# Reading the TilS Surface, One Substitution at a Time

A tryptophan gives this site its character. It sits on a strand of the target, broad and aromatic, with a glycine on one side and an arginine on the other, so a binder that reaches it meets a flat greasy surface, exposed backbone and positive charge close together.

The target is the tRNA lysidine(34) synthetase TilS from a Chloroflexota bacterium, and the chain used here may be only one domain of it. TilS modifies a tRNA anticodon so that it reads the correct codon. The binder is a nanobody, which grips through three loops, CDR1, CDR2 and CDR3. No one has measured binding for these designs: structures and outcomes alike are computed.

Target sequence: MTEAPRERVPAEPVRIAVPGETSLPCWHVTARVIAGAADASPGAFVAHFDAARLGTCLFVRRRRTGDRFRPLGMSGEKKLQDFMVDARIPAAHRDEVPIVCSESQIAWVVGWRIDDRMKVSPDTRAVLRLEFSPE

Starting nanobody: QVQLQESGGGLVQPGGSLRLSCAASGSIFTINSMGWYRQAPGKQRELVAAIFFPGFTEYADSVKGRFTISRDNAKNTVYLQMNSLKPEDTAVYYCTATDPQRERDYWGQGTQVTVSS

The two are predicted to dock like this:
């Protein structure tokens, strides 16, 4: 039995079910794979990805020193720290922002921006929809 | 295309209370935070309070313990409960909302709060 930590986001990666549902200390995560074009309802904590590019081996974790990703709409990678400063995420809350990643890269700064390389495009055959709901 | 409708401003005596409301409408589904800024005459606009969905909050030091921000998710409305008001709280209060997916900040037209005998 663990003490109920006040961490909203785990420091060590936690595998999420894809497809399926995953309970985290402060979040309920729903992952669905949708054939064809994206049609899922939008939301601040909802994101859509090209399922083939992102894959299904996904994890949620806290930010780490040295993290980088390519924010949607940008041509190059950016340090996650610089992204969070530019997005005006309060410093006291940056560790509370869930980071979704594959084995090799960040896919989503939850609530803010996906990685541009994982976006849905005209070539996308299946869409992965992730939703984070507060618990 | 987000519209913010503020209400609840007015004249109040020192020590009194007001509750500001801000209703968001339009293409609101990707807004991840709402909040309040204020601007007194001759001063720069400053953050008063913000609520990030799903629930963490920020407050300016000058209002901590006196002001509380909250959200009614069903109405897409945020409130600012302002207690123990002081003359230095006199300002135009602006509702704001942020949509980071669209890289947009939205602002209301502002509501006047005046704390005066």
């Amino acid at each position: 039995m663990t003490e109920a930590p006040r961490e909203r986001v785990p420091a060590e990666p936690v595998r999420i079910a894809v497809p399926g549902e995953t309970s985290l200390p402060c979040w309920h995560v729903t992952a669905r794979v949708i054939a064809g074009a994206a049609d899922a309802s939008p939301g601040a904590f909802v994101a859509h990805f090209d399922a083939a590019r992102l894959g299904t081996c996904l994890f949620v974790r806290r930010r780490r020193t040295g993290d980088r990703f390519r924010p949607l709409g940008m041509s190059g990678e950016k340090k996650l720290q610089d992204f969070m400063v530019d997005a005006r995420i309060p410093a006291a809350h940056r560790d509370e922002v869930p980071i979704v990643c594959s084995e090799s890269q960040i896919a989503w700064v939850v609530g803010w921006r996906i990685d541009d390389r994982m976006k849905v495009s005209p070539d996308t055959r299946a869409v992965l929809r992730l939703e984070f709901s507060p618990e | 295309q987000v519209q913010l409708q503020e209400s609840g401003g007015g004249l109040v005596q020192p020590g009194g209370s007001l509750r500001l409301s801000c209703a968001a409408s339009g293409s609101i589904f990707t807004i991840n935070s709402m909040g309040w800024y204020r601007q007194a005459p001759g001063k720069q606009r400053e953050l008063v309070a913000a609520i990030f969905f799903p629930g963490f909050t920020e407050y300016a030091d000058s209002v901590k313990g006196r002001f509380t921000i909250s959200r009614d998710n069903a109405k897409n409305t945020v409130y600012l409960q302002m207690n123990s008001l002081k003359p230095e709280d006199t300002a135009v209060y602006y509702c704001t909302a942020t949509d980071p997916q669209r890289e947009r900040d939205y602002w209301g037209q502002g509501t006047q709060v005046t704390v005066s005998s």

Numbering runs sequentially along each chain. The tryptophan is the target's W112, between G111 and R113. In the starting model, the binder's N32 (CDR1) rests against W112 and its side chain hydrogen-bonds to the backbone of G111. P100 (CDR3) also lies on W112, with a backbone hydrogen bond to R113, while E103 forms a salt bridge with R113 and D105 another with R88. From CDR2, F52 and E58 meet the target's P90, F53 meets F45, P54 nestles among W27, F45 and P134, and F56 covers H93. F29 (CDR1) sits on P42 and pairs backbone to backbone with A44.

This nanobody is the first incumbent. Each candidate below is compared with the incumbent of the moment and replaces it only if the prediction improves.

## F53I

The first candidate makes one substitution in CDR2, F53I, and it is predicted to weaken binding. In the incumbent, F53 lies against the target's F45, one aromatic ring meeting another. The model finds no reliable placement for I53, so its new contacts can't be read. A plausible reason is that isoleucine, smaller and without a ring, covers F45 less well. The starting design remains the incumbent.

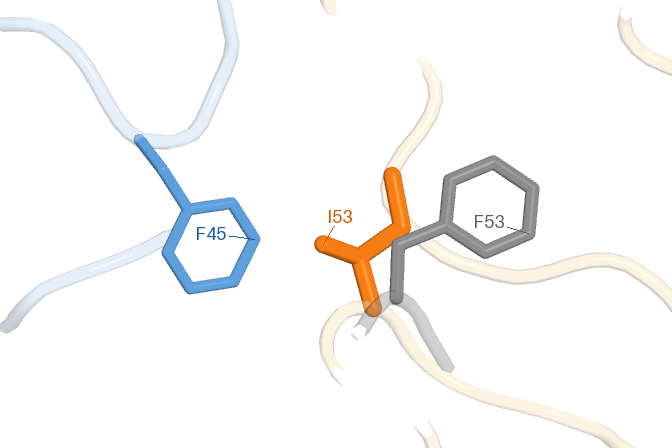
F53I beside the target's F45, with the old side chain in gray, the new one in orange and the target in blue. Dashes in these pictures mark polar contacts in a single prediction; the description keeps to bonds found in a majority of the models.

## P100S

In CDR3, P100S swaps a rigid ring for a small polar side chain. The modelled interface deteriorates. P100 had rested on the target's W112 while its backbone hydrogen-bonded to R113; the position of S100 is too uncertain to say what survives. Serine offers less nonpolar surface to a tryptophan and lets the loop flex more, which may be the cause. The incumbent stays.

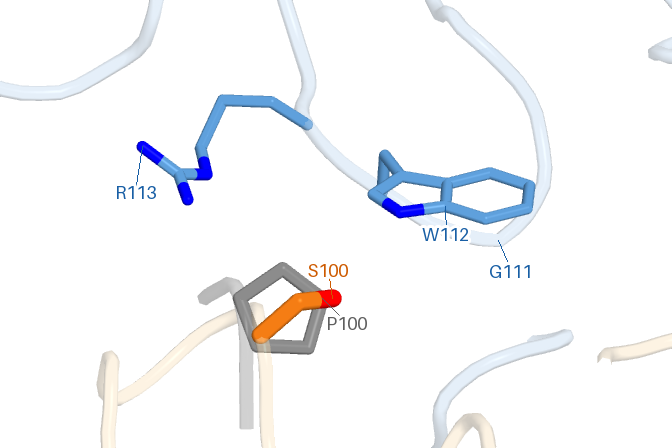
P100S near the target's G111, W112 and R113.

## F29L, N32V, D105N

This candidate combines two CDR1 substitutions, F29L and N32V, with D105N in CDR3. Affinity is expected to fall. F29 had covered the target's P42 and paired with the backbone of A44, N32 had bonded to the backbone of G111 and touched W112, and D105 had bridged to R88. None of the three replacements is placed with confidence. Valine cannot make N32's side-chain hydrogen bond and asparagine lacks D105's charge, so either loss could contribute, but the trial cannot say which substitution matters. The incumbent is unchanged.

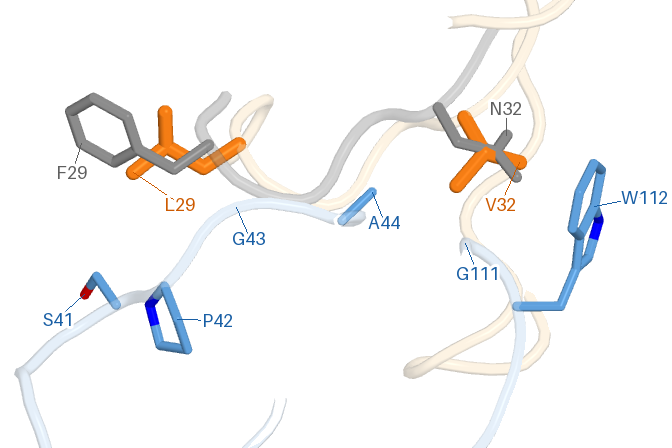
F29L and N32V near the target's P42, G43, A44, G111 and W112.

## F29V

Here F29V is tried alone, and it is predicted to strengthen binding. The contacts hardly explain why: V29 still lies against the target's P42 and still pairs backbone to backbone with A44, just as F29 did. What can be said is that this spot does not appear to need an aromatic ring, and that a smaller nonpolar side chain serves. The candidate becomes the incumbent, so V29 is carried forward.

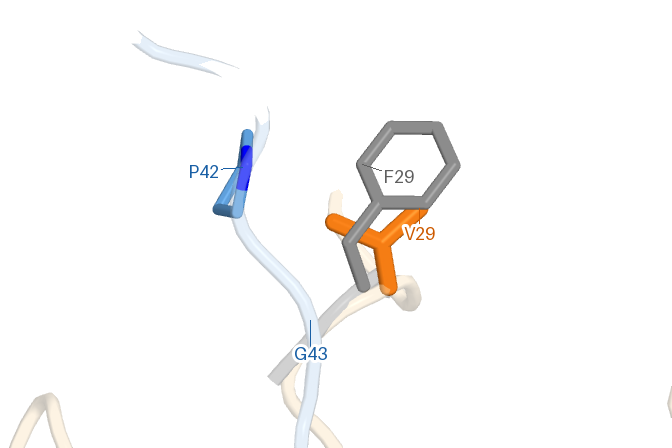
F29V beside the target's P42 and G43.

## F53W, T57V, P100V

Built on V29, this candidate changes two CDR2 positions, F53W and T57V, and one in CDR3, P100V. The predicted effect is strongly negative. F53 now only grazes the target's F45, T57 holds H93 through a backbone hydrogen bond, and P100 rests on W112. The model gives no dependable position for any of the replacements. Valine lacks proline's rigid ring, which may hurt at position 100, though the three changes cannot be separated. The V29 design stays the incumbent.

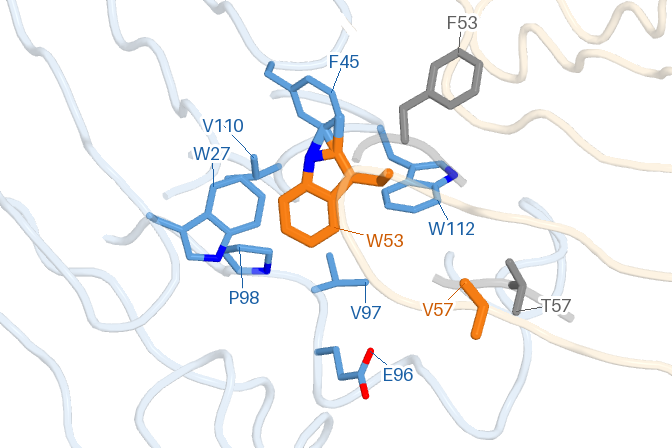
F53W and T57V among the target's W27, F45, E96 and W112.

## F53T

F53T puts a small, partly polar side chain where the phenylalanine was. Binding is predicted to weaken sharply. F53 had only a light contact with the target's F45, so little seemed to be at stake, yet the pose of the T53 version cannot be trusted. Losing nonpolar surface next to F45 is one possible explanation. V29 is still the only change carried forward.

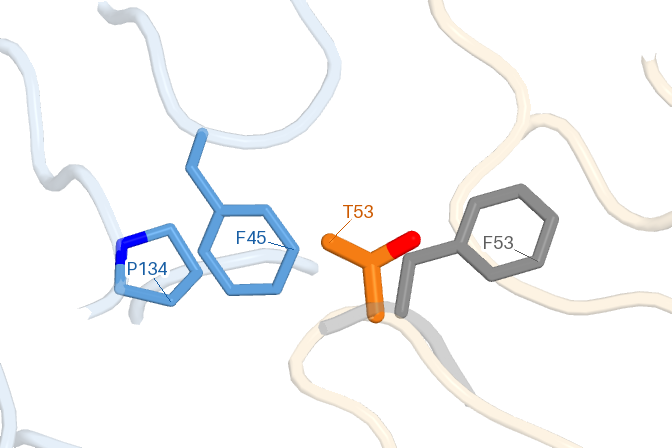
F53T near the target's F45 and P134.

## P54E, P100D, D105T

This candidate places acids at two prolines, P54E in CDR2 and P100D in CDR3, and removes one with D105T. The modelled interface deteriorates badly. P54 had been surrounded by the target's W27, F45 and P134, P100 had lain on W112, and D105 had bridged to R88. None of the new side chains settles into a believable position. A charged glutamate is a poor match for a nonpolar pocket, and threonine cannot form a salt bridge, but the blame cannot be divided. The incumbent holds.

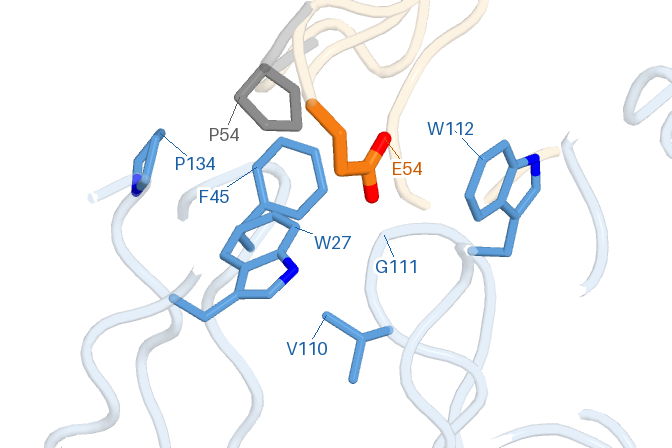
P54E laid onto the earlier design's pose, near the target's W27, F45, W112 and P134.

## P100I

P100I tests a larger nonpolar side chain in CDR3, on its own. Affinity is expected to drop steeply. P100 had rested on the target's W112, and the model cannot say with confidence where I100 goes. Isoleucine is as greasy as proline, so greasiness alone seems not to be enough; the proline ring, which stiffens the loop, may be what counts. P100 stays, and so does the incumbent.

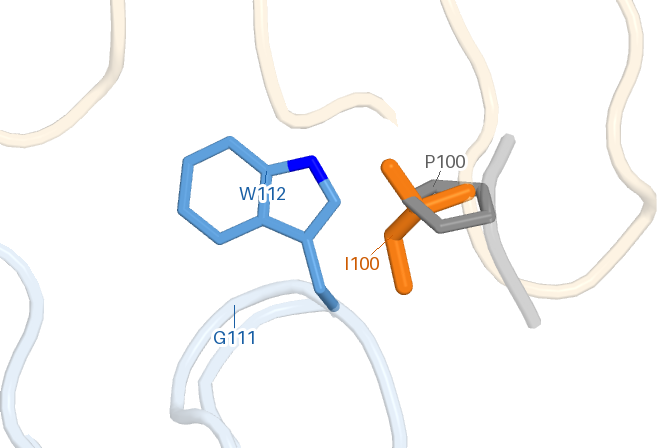
P100I beside the target's G111 and W112.

## N32K

In CDR1, N32K trades a compact neutral amide for a long, positively charged chain. It is predicted to weaken binding by a wide margin. N32's side chain had hydrogen-bonded to the backbone of the target's G111, and no reliable pose shows whether K32 makes any substitute contact. The extra length and charge probably fit poorly where a short amide had sat. The incumbent keeps N32.

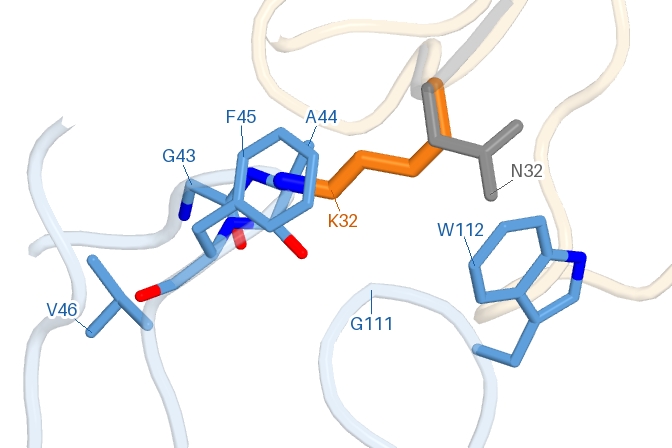
N32K laid onto the earlier design's pose, near the target's A44, F45, G111 and W112.

## N32W, P54A, E103Y

Each CDR loop changes once in this candidate: N32W, P54A and E103Y. The predicted effect is heavily negative. The incumbent loses N32's bond to the backbone of the target's G111, P54's fit among W27, F45 and P134, and E103's salt bridge with R113, with no trustworthy view of what replaces them. Tyrosine carries no charge to pair with R113, which may be part of the cost, but the trial does not isolate it. Nothing is carried forward.

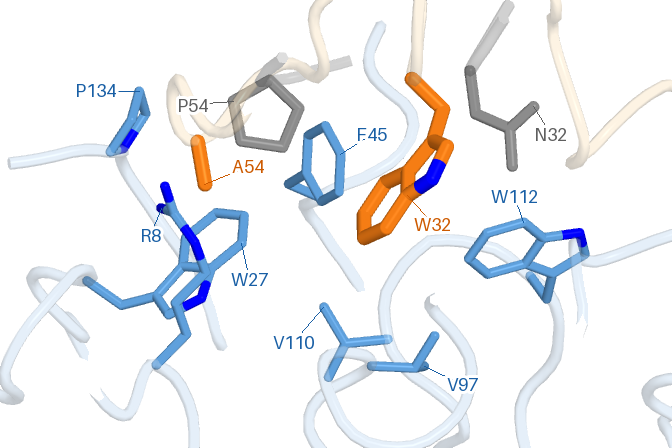
N32W and P54A near the target's W27, F45, W112 and P134.

## F53L

F53L is another single substitution at the CDR2 position facing F45. The modelled interface deteriorates markedly. As before, F53 had only skimmed the target's F45, and the model cannot place L53 securely. Leucine is nonpolar but has no ring, so the loss again fits a preference for the aromatic side chain in this setting. The V29 design continues as the incumbent.

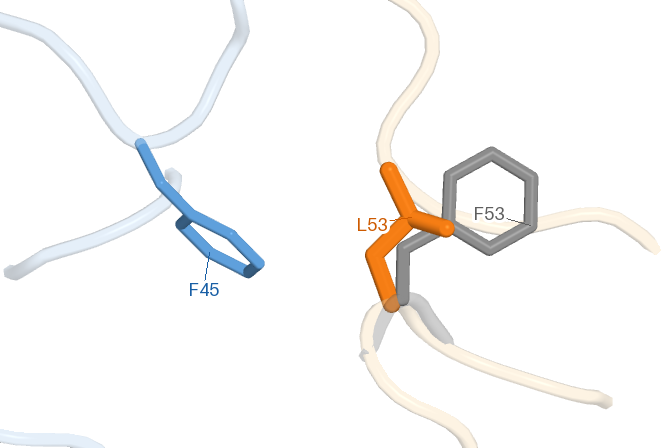
F53L beside the target's F45.

## V29R

V29R puts a long, positive side chain at the CDR1 position that already changed once. Binding is predicted to strengthen. On paper this is surprising: R29 gives up V29's contact with the target's P42 and sits close to R129, a like charge. The backbone pairing with A44 remains. Nearby, the binder's N32 gains contact with F45, while T30 loses its contact with G43. These shifts don't clearly account for the gain. R29 is carried forward in the new incumbent.

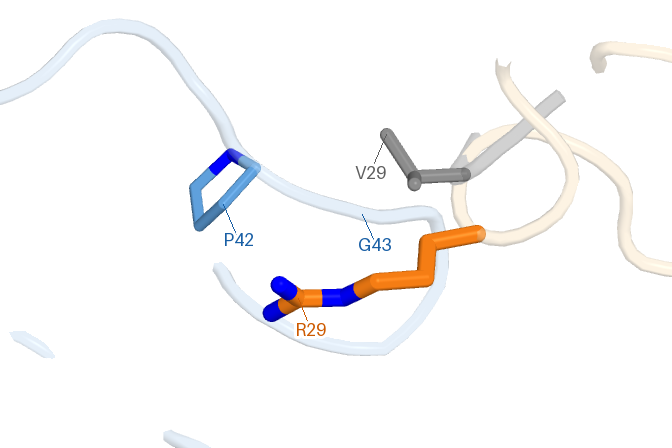
V29R near the target's P42 and G43.

## F56L, Q101D, R102L

Starting from R29, this candidate combines F56L in CDR2 with Q101D and R102L in CDR3. Affinity is expected to fall far below the incumbent's. This time the pose can be read. F56 had covered the target's P90, H93 and E96; L56 keeps H93 and E96 but exchanges P90 for R8. Q101's hydrogen bond to S41 gives way to a salt bridge between D101 and R113, while E103 no longer lies against R113. Position 102 has no steady contact before or after. P54 gains P134. A new salt bridge evidently does not rescue the set, and the contacts don't show which change costs most.

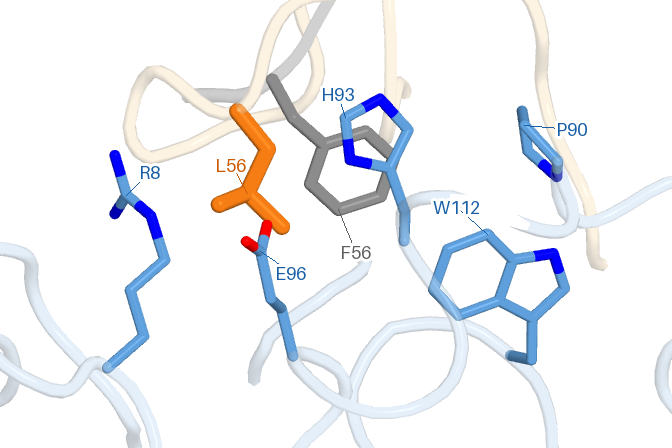
F56L near the target's R8, P90, H93 and E96.

## F53T, now alongside R29

F53T returns on the R29 background, and it is again predicted to weaken binding, though less severely than on V29. The contacts point the other way: F53 had merely skimmed the target's F45, whereas T53 lies against both W27 and F45. P54 gains P134 but loses F45. The contacts therefore leave the result unexplained. F53 stays in the incumbent.

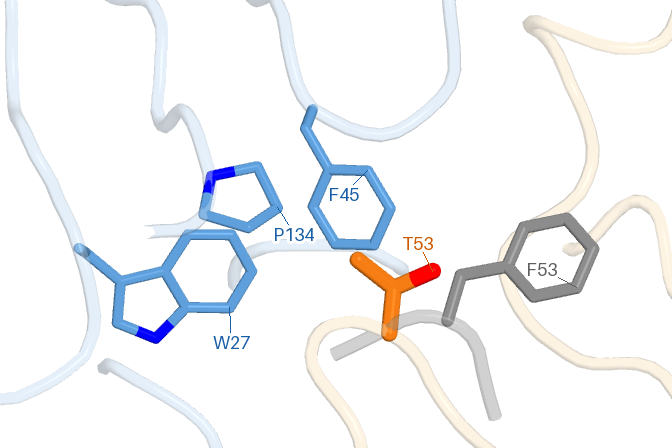
F53T on the R29 background, near the target's W27, F45 and P134.

## T30L, F53T, R102G

This candidate keeps F53T and adds T30L in CDR1 and R102G in CDR3. The modelled interface improves on the incumbent. T30 had lightly touched the target's A44; L30 rests on P42, a nonpolar pairing. T53 now reaches W27, F45 and P134, while P54 loses F45 and E103 loses its close contact with R113, and position 102 still touches nothing steadily. F53T alone was unfavorable on this same background, so the gain must depend on its partners, but which one is unresolved. All three substitutions are carried forward.

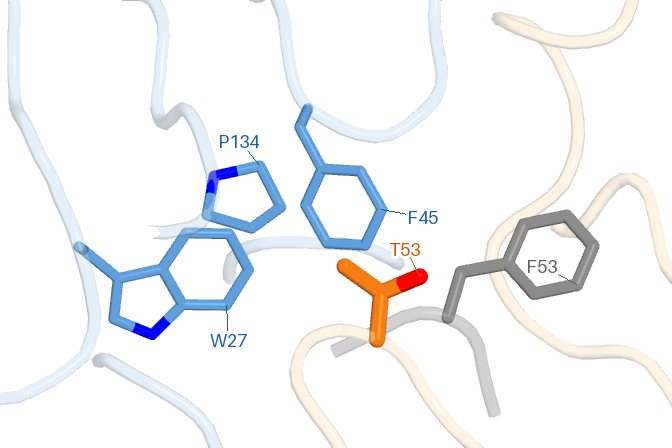
F53T, made together with T30L and R102G, near the target's W27, F45 and P134.

## I31R

I31R places a positive charge in the middle of CDR1. It is predicted to weaken binding severely. I31 had made slight contact with the target's A44 and F45, both nonpolar, and R31 has no position the model can vouch for. A charged side chain is probably unwelcome beside those two residues. The incumbent keeps I31.

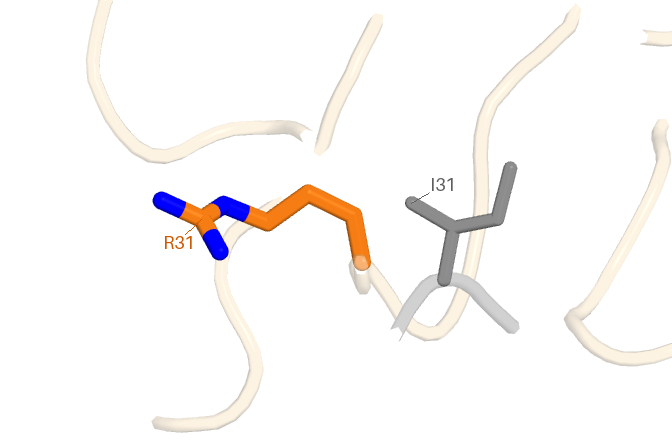
I31R in CDR1, with no target residue close enough to be drawn.

## F52I

F52I replaces an aromatic side chain in CDR2 with a branched one. The predicted effect is strongly negative. F52 had lain across the target's P90, H93 and W112, and the model cannot locate I52 with any assurance. Isoleucine has no flat ring to set against histidine and tryptophan, which may explain the loss. The incumbent stands.

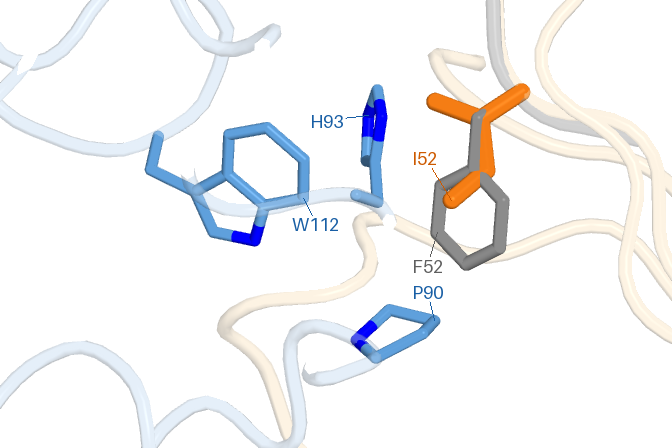
F52I laid onto the earlier design's pose, near the target's P90, H93 and W112.

## Where the trials end

The overall best is the design carrying R29, L30, T53 and G102. It is predicted to bind far more strongly than the starting nanobody, and its modelled interface is a confident one.

Final nanobody: QVQLQESGGGLVQPGGSLRLSCAASGSIRLINSMGWYRQAPGKQRELVAAIFTPGFTEYADSVKGRFTISRDNAKNTVYLQMNSLKPEDTAVYYCTATDPQGERDYWGQGTQVTVSS

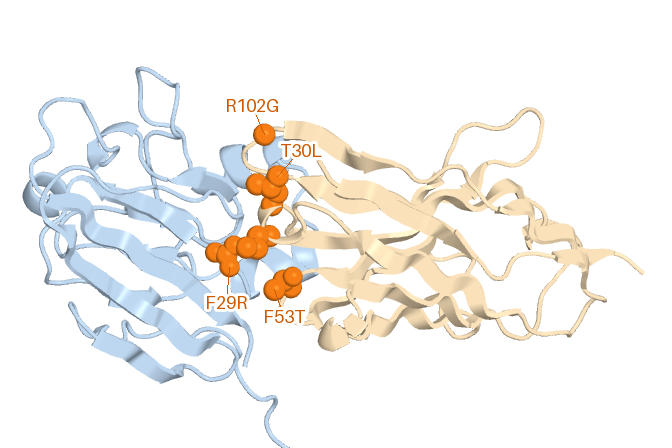
The whole final complex, with the target in pale blue, the binder in pale orange and the side chains that differ from the start as orange spheres.

## What this target wants from a binder

Around the target's W112, the predictions favor keeping three binder residues. F52 supplies an aromatic face for P90, H93 and W112, and isoleucine was a poor stand-in. P100 rests on W112 and bonds through its backbone to R113; serine and isoleucine each failed alone, and valine and aspartate failed in combinations. N32 reaches the backbone of G111 with a compact amide; lysine failed alone, and valine and tryptophan failed in company.

CDR1 is more mixed. Position 29 accepted valine and then arginine, so its side chain seems negotiable while its backbone pairing with A44 persists. Leucine at position 30 suits P42 in the model, though it was tested only with partners. Arginine at position 31 is best avoided.

Position 53 depends on its surroundings. Isoleucine, leucine and threonine were all unfavorable alone, yet threonine was accepted together with L30 and G102. It is safer to test this position in context than to assume one ideal residue.

An acid at position 103 makes chemical sense opposite R113, and a nonpolar residue at position 54 suits W27, but their replacements were tried only in groups. The same doubt covers F56 and Q101. The predictions favor leaving these in place until each is tested alone, and they warn against trusting a new contact, even a salt bridge, as proof of a better design.